# How mutations shape a nanobody's interface with a Thermodesulfobium adhesin-like protein

The starting design is a 121-residue nanobody (VHH) that lays all three CDR loops across the strands and neighbouring helices of its target, a surface-adhesin protein E-like domain-containing protein from Thermodesulfobium. All structures and outcomes here are computed predictions, and none has been checked at the bench.

Target sequence, possibly one domain of the protein: MEDRWFLGVATEDEDYFIDTRSIQEENGFLEVIIKEVLKTESAKNRELEFIESKINKKVNLDHSLWKWRFNPKNMTYTILSIGYFDSDGKLLLNLKSDESDLHWEEIEPETAAENIFEAVKDVMQNKPERGL

Starting nanobody: QVQLVESGGGLVQAGGSLRLSCAASGFSISVWRMEWYRQAPGKEREGVAVLTAFGHGTRYADSVKGRFTISRDNAKNTVYLQMNSLKPEDTAVYYCNVQHPLRHPFGDNYWGQGTQVTVSA

The predicted pose of the binder on its target:
Amino acid sequence: MEDRWFLGVATEDEDYFIDTRSIQEENGFLEVIIKEVLKTESAKNRELEFIESKINKKVNLDHSLWKWRFNPKNMTYTILSIGYFDSDGKLLLNLKSDESDLHWEEIEPETAAENIFEAVKDVMQNKPERGL
Amino acid sequence: QVQLVESGGGLVQAGGSLRLSCAASGFSISVWRMEWYRQAPGKEREGVAVLTAFGHGTRYADSVKGRFTISRDNAKNTVYLQMNSLKPEDTAVYYCNVQHPLRHPFGDNYWGQGTQVTVSA
Repeated sequence: MEDRWFLGVATEDEDYFIDTRSIQEENGFLEVIIKEVLKTESAKNRELEFIESKINKKVNLDHSLWKWRFNPKNMTYTILSIGYFDSDGKLLLNLKSDESDLHWEEIEPETAAENIFEAVKDVMQNKPERGL
Repeated sequence: QVQLVESGGGLVQAGGSLRLSCAASGFSISVWRMEWYRQAPGKEREGVAVLTAFGHGTRYADSVKGRFTISRDNAKNTVYLQMNSLKPEDTAVYYCNVQHPLRHPFGDNYWGQGTQVTVSA
């Protein structure tokens, strides 16, 4: 797969791209970076309100990068970190989970999480083996 | 600046319906876990319905399954709870709750003020 960013989910308000080069297995979990791009000014402005409240200054949001961890044994996922970026690639805000207090969400049918999980599995089936 | 404002509560006869709204501001609801909770007098707050992060996944407490439906309207940044076939046991203050999909020790679990639902026999 030559394209780094695979469009895994598109909704009215968001596109989610899979970073196909970030996919890895870690201690029985699958980990991947997902890029979120907000497609409407209303969705973008609402997320900007959140970001700006955390950093106390006005910025422009281009995209965010979300580190996902999937547990294939029980079909759950959690979010490990989020980085918010402007159009120049400058990191605006970085949020990280407390590894000792992760919140696991079920991978529900017909959701973005399910589509992302299936797309990650498809990429792994076609990816060159990685020795670790 | 995250705010949740519930509305749509009121007095209704058993067997009736109500639709609760939770209007959100200061974040986009599409990626956050949204929940409805309720608390009857003298009881602990209990989960009623869940709209999962990153999608349209829904879950319901057994006591309301088949009668209540959670949904969202991203254009209005609003979550709804459609309550049908209401029973006196559904009488409670109903709260919406949002959790940022990334867990933090502080500040990322937000509650509205609540809206009263009273179901008369």

Numbering is sequential along each chain rather than following an antibody scheme. In CDR2, the binder's Phe54 sits among the target's Tyr16, Trp66, Trp68, Tyr77 and Ile79. In CDR3, Leu102 rests on a neighbouring patch that includes target Ile79, Ile82 and Leu95. The binder's Val31 and Pro101 also meet target Trp66, while its Trp32 and His100 lean on target Phe50. Salt bridges join binder Arg33 and Arg59 to target glutamates, and binder Asp108 to target Lys54.

Each design is built from the best design so far and compared with it. Mutations always refer to the binder.

## F54P+R103A+H104L

This design comes out far ahead of the start in the prediction, and all three mutations are carried forward. Pro54 touches the same aromatic patch as phenylalanine did, but its backbone hydrogen bond moves from target Ala112 to Tyr16. Arg103 had rested against target His103, and binder His104 had grazed target Leu95 and Lys96. Neither replacement finds a lasting contact.

New hydrogen bonds link binder Gly55 to target Tyr77, and binder Ser28 and Trp32 to target Glu47. A compact, rigid proline may seat CDR2 better, though this design cannot separate the three mutations.

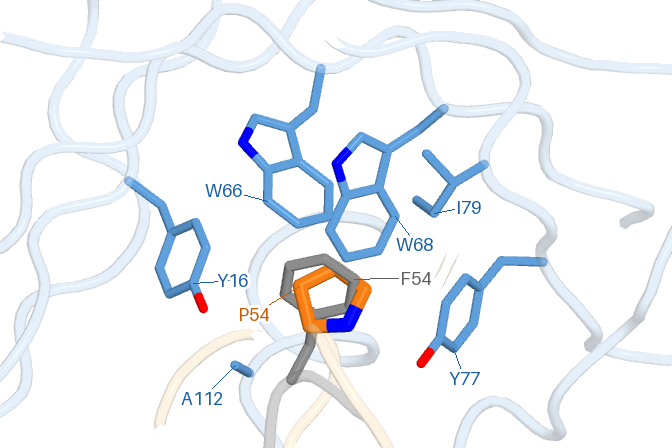
F54P with the old side chain in gray, the new one in orange, and target Tyr16, Trp66, Trp68, Tyr77, Ile79 and Ala112 in blue. In every panel, a dashed line is a polar contact in that particular model; the text goes by what most predictions agree on, which may be fewer bonds.

## G26S+F106L

Predicted affinity is essentially unchanged by G26S+F106L, so the pair is not kept. Gly26 made backbone hydrogen bonds to target Glu49 and Phe50, whereas Ser26 bonds only to Glu49. Leu106 reaches target Leu95, where Phe106 had no regular partner. The loss and the gain may cancel, or both may matter little.

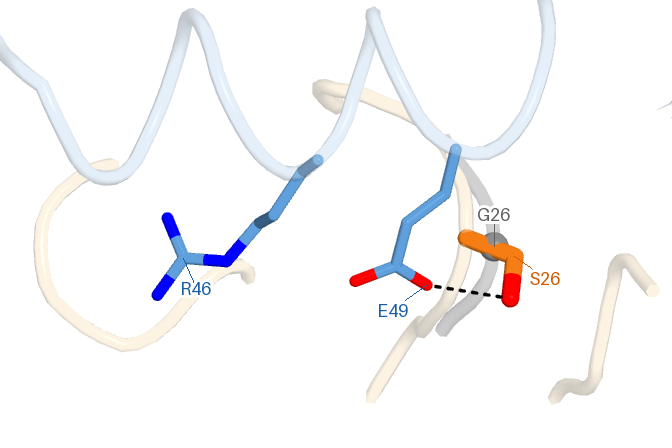
G26S beside target Arg46 and Glu49.

## L102E

L102E is expected to reduce affinity sharply and is discarded. Leu102 lay against the target's Ile79, Leu80, Ser81, Ile82, Leu95 and Lys96. With glutamate, the nanobody can no longer be placed reliably, so there are no new contacts to read. The likely problem is that this largely nonpolar patch offers a carboxylate little compensation for shedding its water.

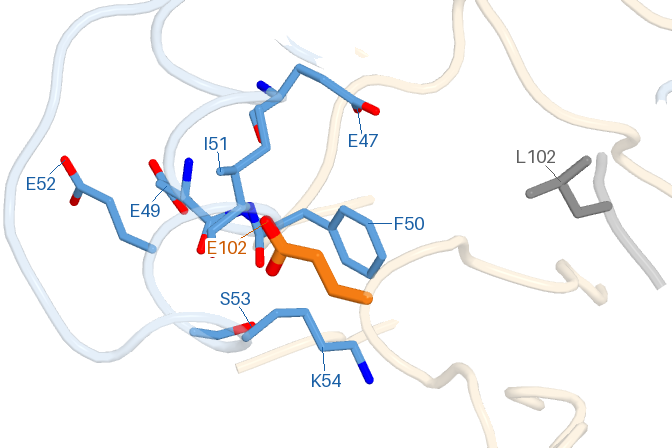
L102E overlaid on the earlier design's pose, with target Glu47 and Glu49 through Lys54.

## F27Y+A53S+L102E

Together, these mutations fall far behind in the prediction, and none is retained. Phe27 had a backbone hydrogen bond with target Arg46, Ala53 only brushed target Tyr77, and Leu102 covered the nonpolar patch. The variant has no dependable binding geometry. Since L102E alone causes a similar setback, we learn only that the other two mutations do not rescue it.

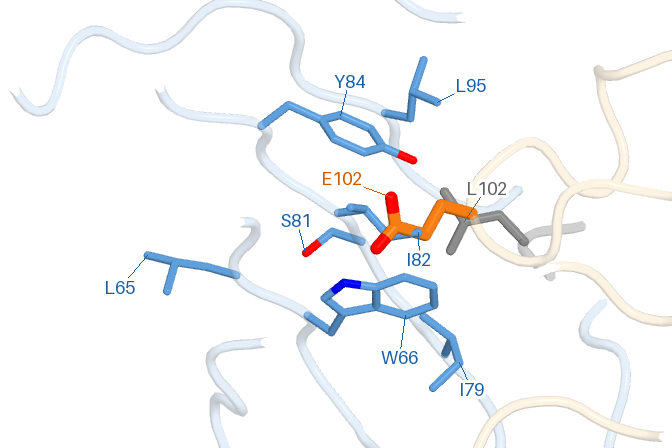
L102E superimposed on the earlier pose, with target residues including Trp66, Ile79, Ile82 and Leu95.

## G26W+L102S+F106L

The prediction puts G26W+L102S+F106L behind the best design so far, which stays in place. Trp26 lies against target Glu49 and keeps the backbone bond with Phe50, while position 106 remains without a stable contact.

Ser102 gains backbone hydrogen bonding to target Ser97, but of leucine's packing partners it keeps only Ile82. Binder His100 now touches target Ile82 and Leu95. A small polar residue probably covers this patch too thinly, although the other mutations may contribute.

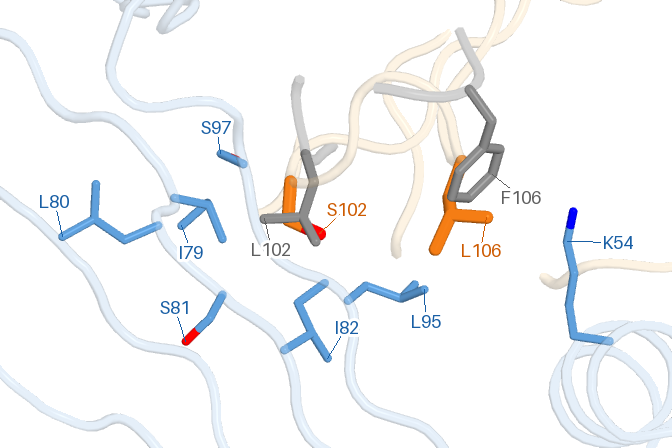
L102S+F106L with target residues including Ile79, Ile82, Leu95 and Ser97.

## G55Y+H100Y+L102I

A large drop in affinity is expected from G55Y+H100Y+L102I, and the design is set aside. Gly55 had used its backbone to bond with target Tyr77, Ala112 and Ala113. Binder His100 had touched target Phe50 and bonded to Tyr84, and Leu102 had filled its usual patch.

The variant's placement is too uncertain to interpret. A tyrosine could obstruct the close backbone approach that glycine permits, but the changes at 100 and 102 cannot be excluded.

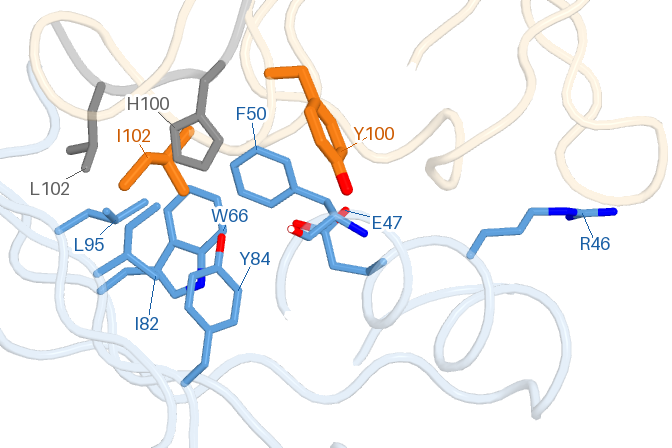
H100Y+L102I laid onto the earlier pose, with target residues including Phe50, Trp66, Ile82, Tyr84 and Leu95.

## F27Y+L104I

This pair comes out behind in the prediction and is dropped. Tyr27 only skims target Arg46, losing the backbone bond that Phe27 made, and neither leucine nor isoleucine at 104 holds a contact here. Binder Gly26 also loses its bonds to target Glu49 and Phe50, as does Trp32 to target Glu47. Although binder Arg59 gains packing on target Glu108, the pattern suggests that CDR1 has loosened from the target helix.

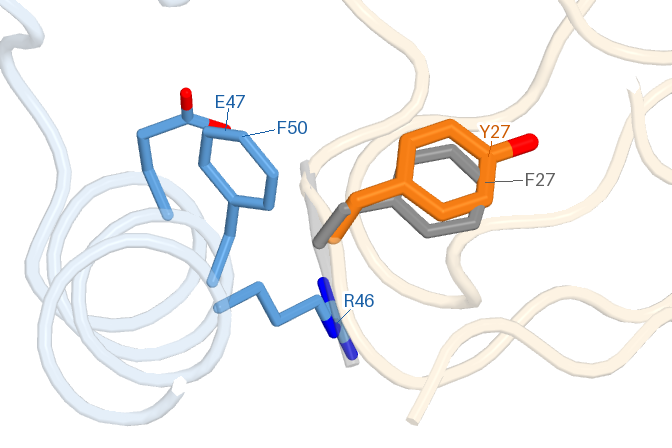
F27Y near target Arg46, Glu47 and Phe50.

## T52D

T52D lands far behind in the prediction, so threonine stays. Thr52 was tucked against target Glu105, and the aspartate variant settles into no trustworthy pose. This close-fitting spot may need a small neutral side chain, and a negative charge beside a glutamate would add repulsion.

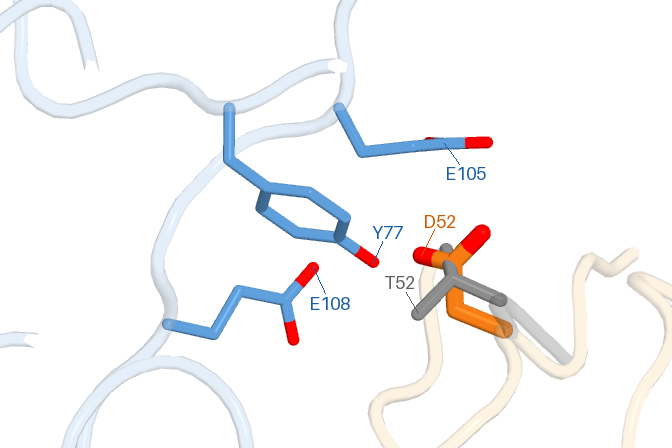
T52D placed on the earlier pose, with target Tyr77, Glu105 and Glu108.

## F106G+D108Y

F106G+D108Y is expected to enhance affinity and becomes the best design so far. Binder Asp108 formed a salt bridge with target Lys54. Tyr108 hydrogen bonds to that lysine and also lies against target Phe50, so it serves a polar and an aromatic neighbour at once. Position 106 has no consistent contact before or after.

Elsewhere, binder Gln99 and His100 pick up target His103, and binder Ala103 meets target Asp101. Hydrogen bonds from binder Phe27, Trp32 and His100 to target Arg46, Glu47 and Tyr84, respectively, disappear. Tyrosine's packing and glycine's flexibility could both help, so the credit goes to the pair.

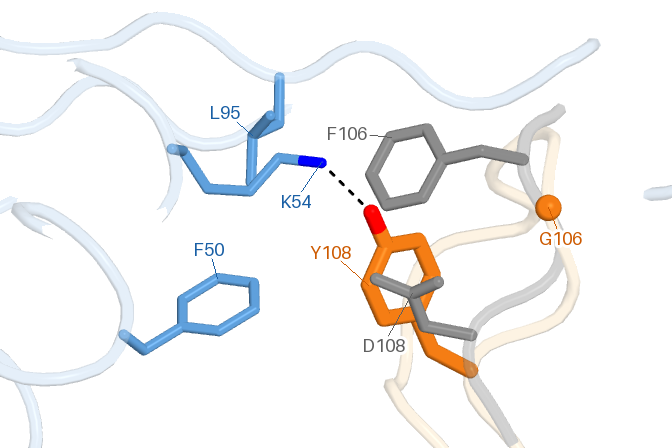
F106G+D108Y with target Phe50, Lys54 and Leu95.

## T52K+H100N+A103Y

Predicted affinity falls steeply with T52K+H100N+A103Y, and nothing is carried forward. Previously, Thr52 touched target Glu105, and His100 met target Phe50 and His103. Ala103 nestled against target Asp101 and His103 while its backbone bonded to target Ser97 and Asp98.

No reliable pose emerges to show what replaces these contacts. Lysine might seem a good match for Glu105, but it, or the tyrosine at 103, may be too bulky. The individual effects remain unresolved.

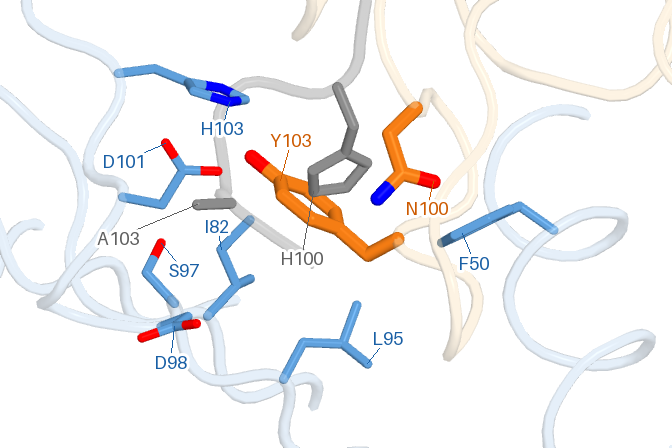
H100N+A103Y overlaid on the earlier pose, with target residues including Phe50, Ser97, Asp98, Asp101 and His103.

## V31Y+P101A+L102I

This combination is expected to reduce affinity and is not adopted. Val31 touched only target Trp66, whereas Tyr31 also reaches Glu36, Leu38, Glu47, Ser64 and Tyr84, hydrogen bonding to Ser64 and the Glu36 backbone. Ala101 keeps target Trp66 but loses the backbone bond to target His103. Ile102 covers much the same patch as leucine.

Binder His56 also stops packing against target Tyr16 and Ala112, and binder Gln99 leaves target His103, while CDR1 regains some hydrogen bonds. These mixed changes do not clearly explain the result, but they show that a broader footprint need not be a better one.

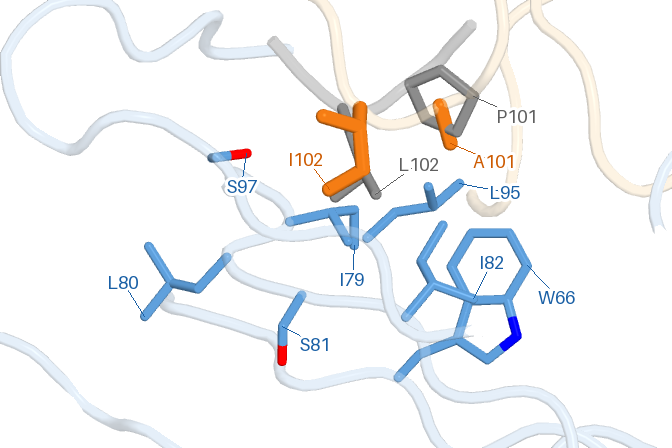
P101A+L102I with target residues including Trp66, Ile79, Ile82 and Leu95.

## P54M

With P54M the design comes out behind in the prediction, and proline is retained. Methionine still meets target Tyr16, Trp66 and Trp68, but gives up Ile79 and the backbone bond to Tyr16. Gains elsewhere, including a salt bridge from binder Arg59 to target Glu106, do not make up the difference. Nonpolar character alone seems insufficient here, perhaps because proline also sets the loop's shape.

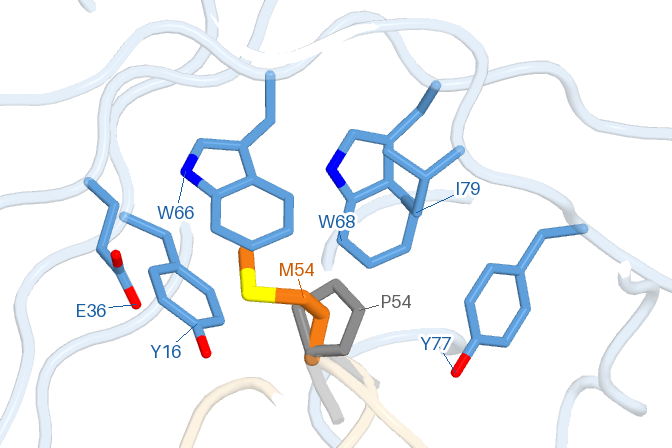
P54M among target Tyr16, Glu36, Trp66, Trp68, Tyr77 and Ile79.

## S28T+A103R+L104N

Lower affinity is predicted for S28T+A103R+L104N, leaving the best design so far unchanged. Ser28 simply touched target Glu47, while Thr28 packs and hydrogen bonds with both Ala43 and Glu47. Arg103, however, keeps only target His103, losing alanine's contact with Asp101 and its backbone bonds to Ser97 and Asp98. Asn104 trades leucine's packing on target Leu95 for glancing contacts.

Binder Val31 also leaves target Trp66, and binder Pro54 and His56 lose their bonds to target Tyr16. A poorer CDR3 fit is a plausible cause, though no mutation is isolated.

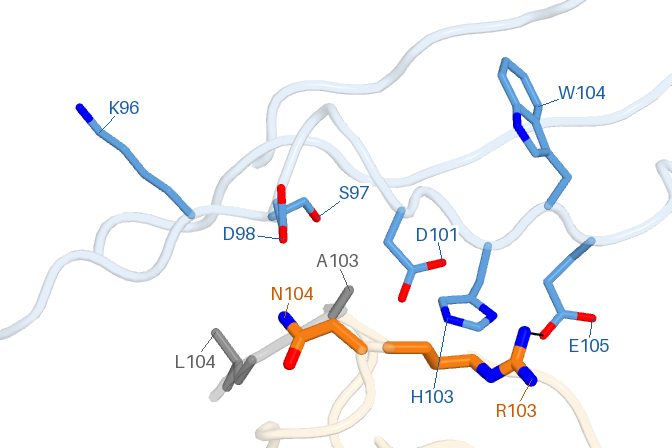
A103R+L104N with target residues including Lys96, Ser97, Asp98, Asp101 and His103.

## P54F

Restoring the starting residue with P54F puts the design far behind in the prediction, so Pro54 stays. Phenylalanine contacts all of proline's packing partners plus target Tyr77, but lacks the backbone bond to Tyr16. Next door, binder Gly55 loses its backbone bonds to target Tyr77, Ala112 and Ala113.

This single mutation shows that proline matters in the present background. Taken with P54M, it suggests that a compact, constrained residue positions the CDR2 backbone better than a larger hydrophobic one.

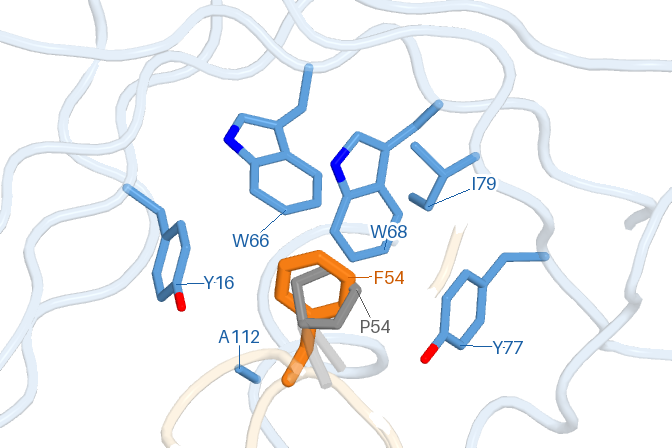
P54F with target Tyr16, Trp66, Trp68, Tyr77, Ile79 and Ala112.

## S28R

S28R comes out ahead in the prediction and is kept. Where serine touched only target Glu47, arginine forms salt bridges with Glu14, Glu36 and Glu47 and lies along Leu38, Ala43 and Arg46. Its length and positive charge probably suit this acidic cluster.

Binder Ala53 also gains a backbone bond to target Tyr77. The design improves despite losing hydrogen bonds from binder Pro54 to target Tyr16, and from binder His56 to target Glu14 and Tyr16.

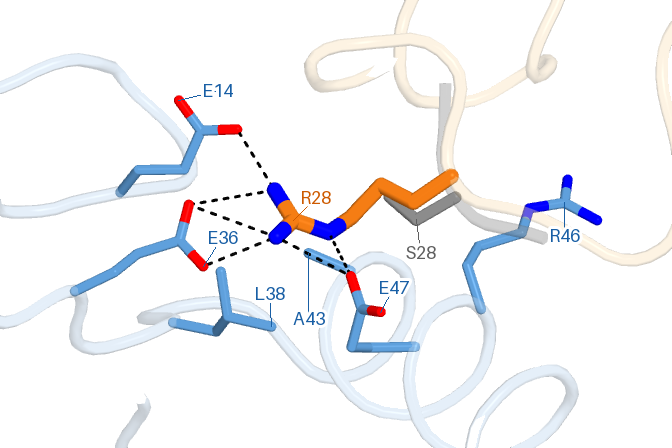
S28R with target Glu14, Glu36, Leu38, Ala43, Arg46 and Glu47.

## The resulting design and what the target wants

The best design overall carries S28R+F54P+R103A+H104L+F106G+D108Y. It comes out far ahead of the start in the prediction, and its interface is modelled with confidence.

Final sequence: QVQLVESGGGLVQAGGSLRLSCAASGFRISVWRMEWYRQAPGKEREGVAVLTAPGHGTRYADSVKGRFTISRDNAKNTVYLQMNSLKPEDTAVYYCNVQHPLALPGGYNYWGQGTQVTVSA

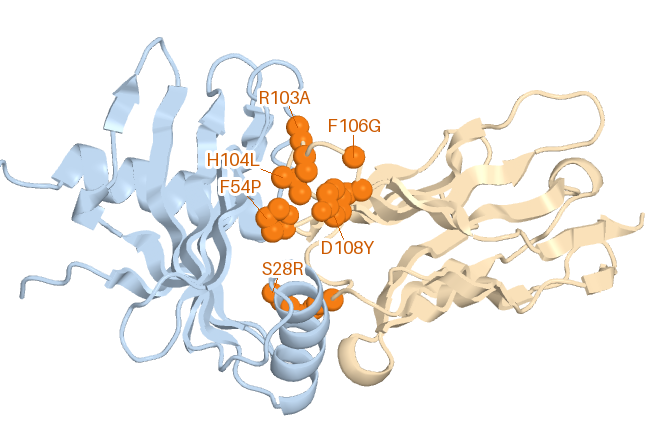
The whole final complex, with the target in pale blue, the binder in pale orange and the side chains that differ from the start as orange spheres.

The predictions favor a closely fitted nonpolar centre, with binder Pro54 on the target's Trp66, Trp68 and Ile79, and binder Leu102 across the target's Ile79, Ile82 and Leu95. They also favor a long, positive Arg28 facing the target's glutamate cluster and a small, neutral Thr52 beside target Glu105. Single mutations support each of these choices.

With less certainty, because the mutations came in groups, they favor small residues at binder positions 55 and 103, where the backbone makes the hydrogen bonds. The same caution applies to Leu104 on target Leu95, and to Tyr108 against target Phe50 and Lys54, paired with binder Gly106.

The changes the predictions most clearly disfavor are acidic residues at 52 or 102 and larger hydrophobic residues at 54. Serine at 102 and bulk at 55 or 103 also look risky, since the modelled interface seems to depend on keeping the nonpolar patch covered and the loop backbones close to the target.